Nanobody recognition of a uridine kinase

The target was uridine kinase from Flaviflexus, possibly a single domain of it: MKRTLANRIADLAPRPAIVTIDGLSGAGKTFLGEALVRELAAGGLHSLLLEVELWAHGWSDLTGAVDRVRRVVADLQEGSATTRTWNWWTESEEPPIVLHPRPVIIVVGCGAGQIPSHLSIWIDADEELRASRVSARDPYDWSEHWDEWARQEQRLLTQWDARAQADVRLTASPSGDLTASCEKSLGE

The starting nanobody, numbered sequentially along its chain: DVQLVESGGGSVQAGGSLRLSCAASGRTESIVRMAWFRQAPGKEREFVVAILFRYDSTSYADSVKGRFTISVDNAKDTVYLQMNSLKPEDTAVYYCAAHGYSDHFGGLNRYWGLGTQVTVSS

All structures and binding changes described here were computed by a predictive model, not measured.

The first variant was R54->E/S102->R. In the binder's CDR2, R54 formed a salt bridge with target E34 and lay against L49, while S102 in CDR3 grazed target T30 and E51. The predicted complex was less stable, and the starting design remained the parent sequence. The bridge was gone, and R102 only brushed T30. Placing a carboxylate near acidic E34 was a plausible cause, although the mutations were not separated.

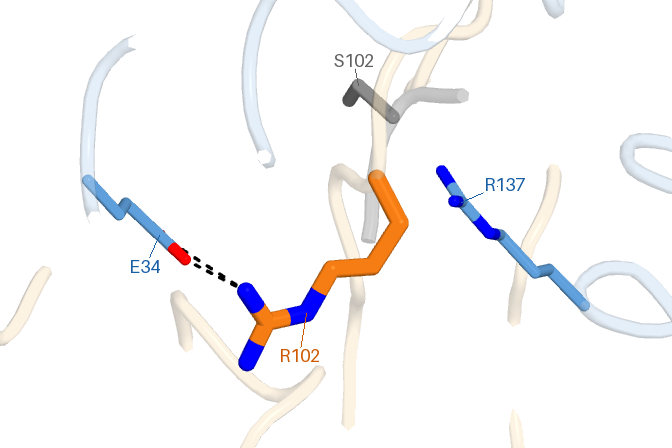
S102->R near target E34 and R137, with the old side chain gray, the new one orange and target residues blue. Dashes in these pictures mark polar contacts in a single prediction; the text goes by what most predictions agree on, which may be fewer bonds.

In R33->N/D103->N, the original CDR1 arginine rested on target W89 and hydrogen-bonded to the W86 backbone. The aspartate bonded to the target backbone at G26 and G28 to T30, and paired with R137. The model indicated improved binding, and this became the parent sequence. In a shifted pose, binder N33 hydrogen-bonded to W89 itself and Y101 to target E51, while N103 merely skimmed target F31. The new seating may have outweighed the lost bonds, but neither mutation could be credited alone.

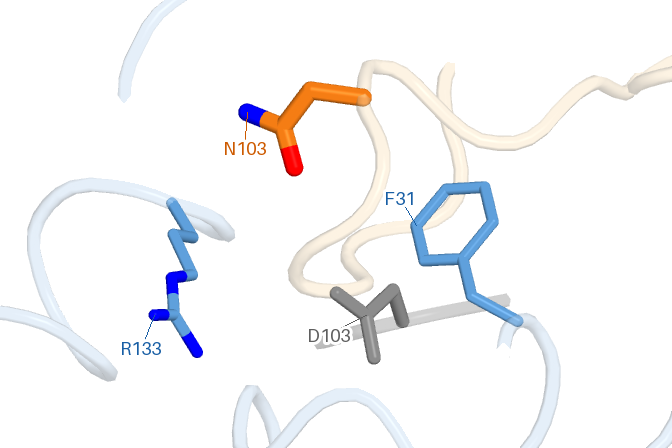
D103->N beside target F31 and R133.

Y55->G/H104->G removed two binder rings. Y55 nestled among target L50, W55, T85, I97 and L99 and hydrogen-bonded to the L49 backbone; H104 grazed target G28 and F31. The variant was expected to bind far more loosely and was dropped. The model could not place it reliably. Emptying a largely hydrophobic site probably mattered, though a glycine at 104 could also have loosened CDR3.

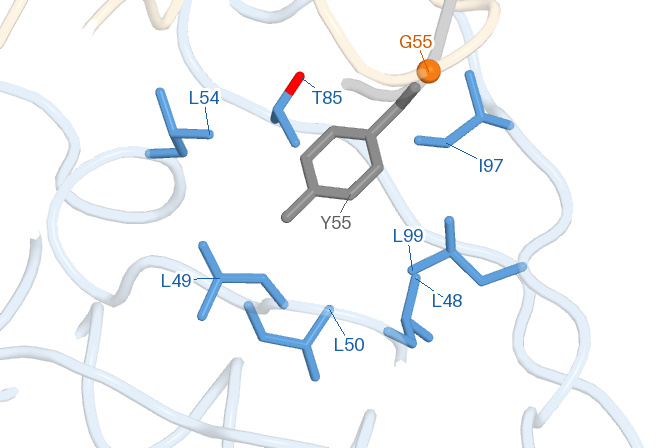
Y55->G among target L49, L50, T85, I97 and L99.

H104->M/N109->W replaced the same histidine and an asparagine that lay against target R137. The pair made the binder much less sticky in the prediction and was discarded. The pose moved, with M104 meeting target L54 and W88. Binder W109 settled on target W89, while binder N33 and A35 lost their hold on it. The added bulk seemingly displaced an existing fit around that indole.

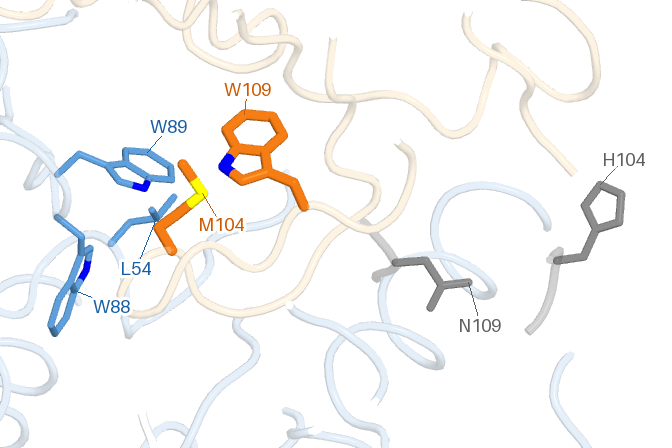
H104->M/N109->W with target L54, W88 and W89.

G106->I added a side chain where CDR3 passed lightly over target G28, F31 and R133. If it were made, binding would probably be little affected, so the parent sequence stood. The isoleucine reached target V134, but this hydrophobic contact apparently added little.

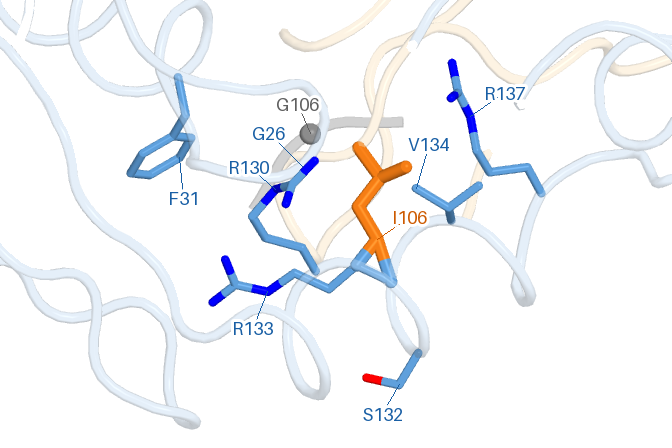
G106->I near target G26, F31, R133 and V134.

N103->D/R110->D introduced two carboxylates. Binder N103 scarcely met target F31, whereas R110 hydrogen-bonded to the target's W88 backbone and lay against W89 and Y140. The modelled complex was far less stable, and the variant was set aside. In the altered pose, D103 did not recover its original bonds and D110 had no lasting partner. Losing arginine's long chain and hydrogen-bond donors beside the aromatic rings was the likelier cause.

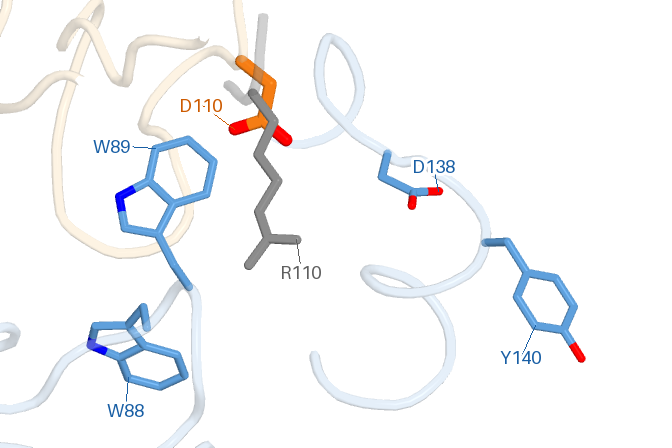
R110->D near target W88, W89, D138 and Y140.

Y101->S/G106->S changed the lightly engaged glycine and a binder tyrosine that touched target T30 and F31 and hydrogen-bonded to E51. Computed binding was essentially unaltered, and the parent sequence was kept. S101 only brushed target T30 and E34, and S106 made no persistent contact. The tyrosine thus appeared dispensable despite its interactions.

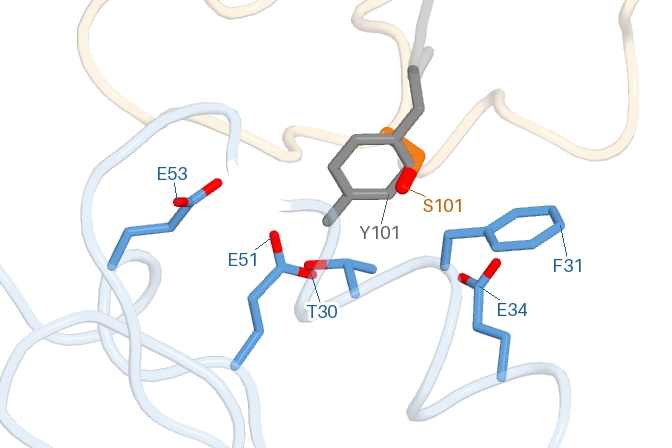
Y101->S near target T30, F31, E34, E51 and E53.

H99->S/G106->R varied the glycine again, along with a CDR3 histidine resting on target W89. This variant was predicted to bind about as before and was not retained. S99 still touched W89, and R106 reached target W59 and W146. As the pose shifted, binder Y101 traded its hydrogen bond from target E51 to E34. Gains and losses may have balanced.

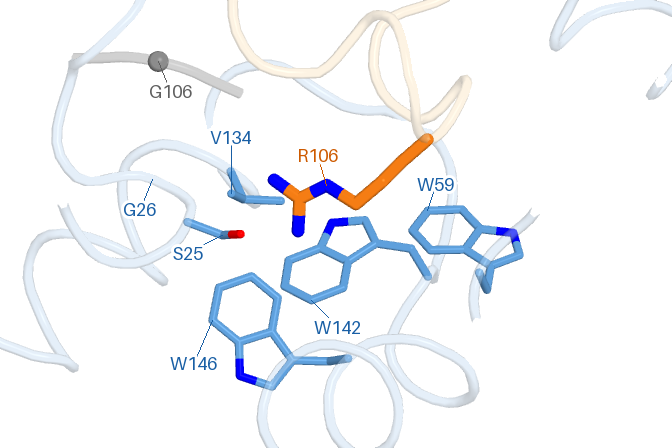
G106->R near target W59, V134, W142 and W146.

N33->D/A35->S altered two binder residues that lay against target W89, the asparagine also hydrogen-bonding to it. The pair left the modelled binder less sticky and was not carried forward. Both replacements kept those contacts, and binder H99 gained a hydrogen bond to W89, so the contacts did not explain the decline. Burying a charge and a hydroxyl against the indole may have cost too much desolvation.

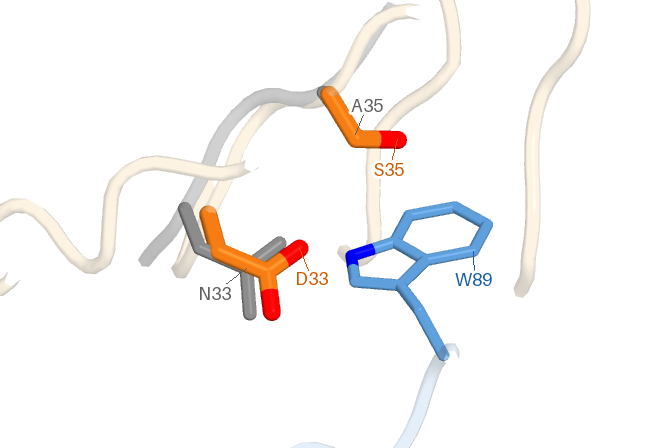
N33->D/A35->S against target W89.

In R27->S/S102->T, the original binder residues made only glancing contact with target F31 and R133, respectively. Binding would probably be unaffected by these mutations, and the parent sequence stayed. Neither replacement held a steady contact, consistent with both positions being peripheral.

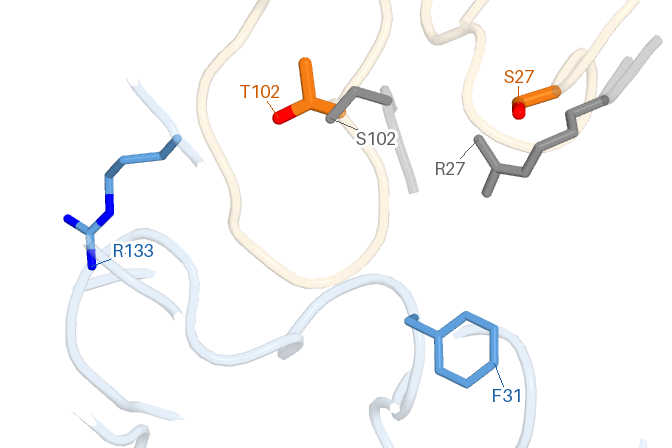
R27->S/S102->T near target F31 and R133.

G106->E put an acid in place of the glycine that skimmed target G28, F31 and R133. The complex was computed to be about equally stable, and the mutation was not kept. Yet E106 hydrogen-bonded to the target backbone from G26 to K29 and formed a salt bridge with K29, while binder F105 left target G176. Such backbone loops suit anions, but the cost of shedding water may have cancelled the benefit.

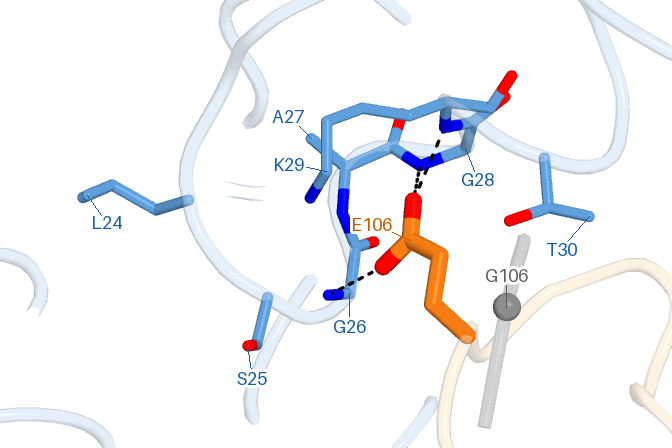
E106, from G106->E, beside target G26, A27, G28 and K29.

A98->F/F105->S added one ring to CDR3 and removed another. Binder A98 grazed target W89, and F105 lay against target R133 and G176. The model pointed to impaired binding, leaving the parent sequence in place. F98 engaged W89 no better, and S105 retained only R133. Either lost aromatic surface at 105 or crowding at 98 could have been responsible.

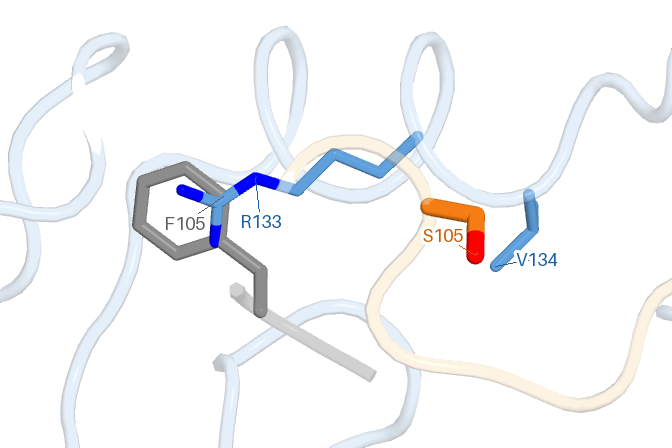
F105->S near target R133 and V134.

Y55->F/G106->I paired the earlier isoleucine substitution with removal of the hydroxyl from binder Y55, which occupied the hydrophobic site and bonded to the target's L49 backbone. The variant was predicted to bind more tightly and became the parent sequence. F55 lost that bond but kept its packing on target L50, W55, T85, I97 and L99. With a shift in pose, I106 met target G26 and V134, and binder Y101 gained a bond to target E53. Since G106->I alone had been neutral, phenylalanine was the likelier contributor, perhaps because the site preferred a wholly nonpolar ring.

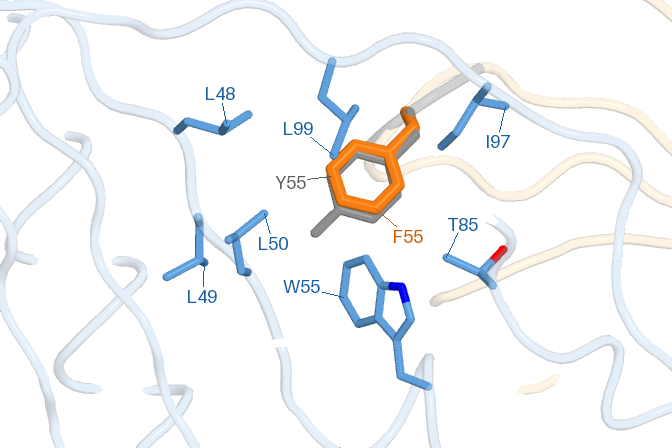
Y55->F among target L49, L50, W55, T85, I97 and L99.

F55->L/L108->A shortened that well-packed phenylalanine and a binder leucine with no steady target partner. The pair rendered the binder far less sticky in the model and was abandoned. In a changed pose, L55 held only target I97, A108 brushed the region around target D138, and binder Y101 lost its bonds to E51 and E53. Hydrophobicity alone seemed insufficient at 55 without the ring's breadth, although A108 may have shared responsibility.

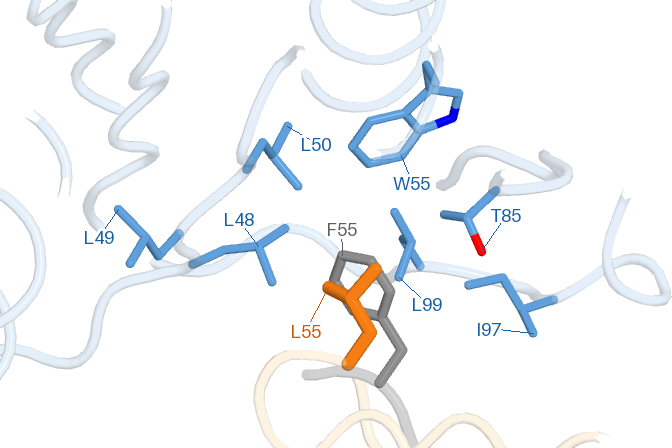
F55->L among target L50, W55, T85, I97 and L99.

Y101->K replaced the binder tyrosine, which now touched target T30 and hydrogen-bonded to E51 and E53. Binding would probably be improved by this mutation, and it entered the parent sequence. K101 kept the T30 contact and formed a salt bridge with target E34, while binder R54 gained contact with target L54, and F105 with W142. Since serine had seemed to serve as well as tyrosine, the advantage likely came from positive charge amid the glutamates.

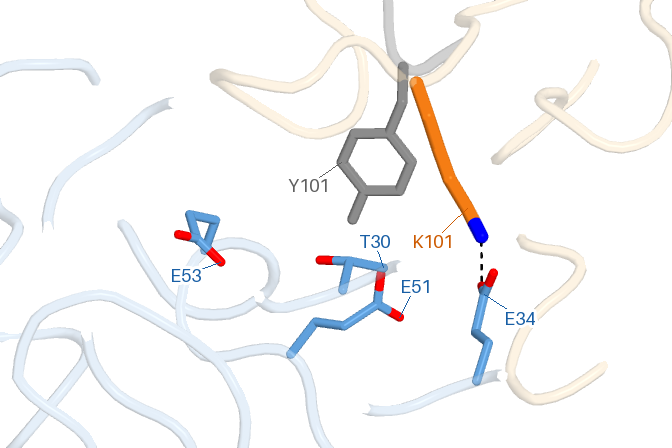
Y101->K near target T30, E34, E51 and E53.

L108->F enlarged the binder leucine, by then resting on target W142. The predicted complex was about as stable as before, and the leucine was retained. F108 lay against target W88 instead, and binder H99 lost a hydrogen bond to W89. Exchanging one tryptophan partner for another apparently brought no net gain.

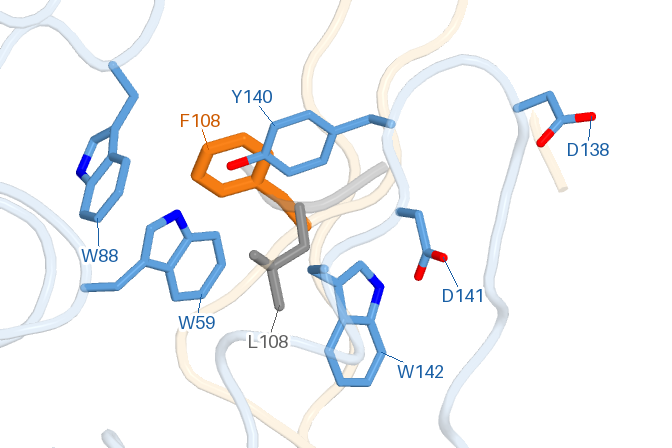
L108->F near target W88, Y140 and W142.

The best design carried R33->N/Y55->F/Y101->K/D103->N/G106->I and was predicted to bind far better than the start, with a confidently modelled interface: DVQLVESGGGSVQAGGSLRLSCAASGRTESIVNMAWFRQAPGKEREFVVAILFRFDSTSYADSVKGRFTISVDNAKDTVYLQMNSLKPEDTAVYYCAAHGKSNHFIGLNRYWGLGTQVTVSS

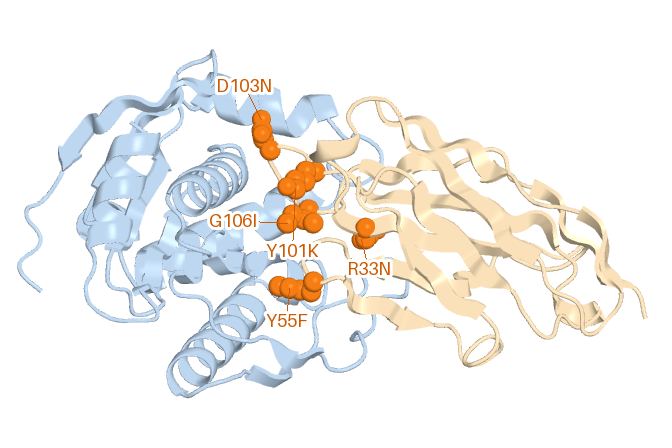
The final complex, with the target pale blue, the binder pale orange and side chains that differ from the start as orange spheres.

The predictions favored a binder that engaged three features of this target. The hydrophobic site formed by target L50, W55, I97 and L99 suited an aromatic ring at binder position 55, preferably phenylalanine. Target W89 was best enclosed by binder N33, A35, F37, F47, H99, R110 and W112, and the acidic patch around target E34 and E51 was matched by positive side chains at binder 54 and 101. Variants fared worse when they shrank residue 55, placed acids at 33, 54 or 110, added bulk at 109, or replaced H104 or F105, though each of these changes came with a second mutation. Position 106 tolerated varied chemistry, and extra contacts there did not by themselves improve predicted binding.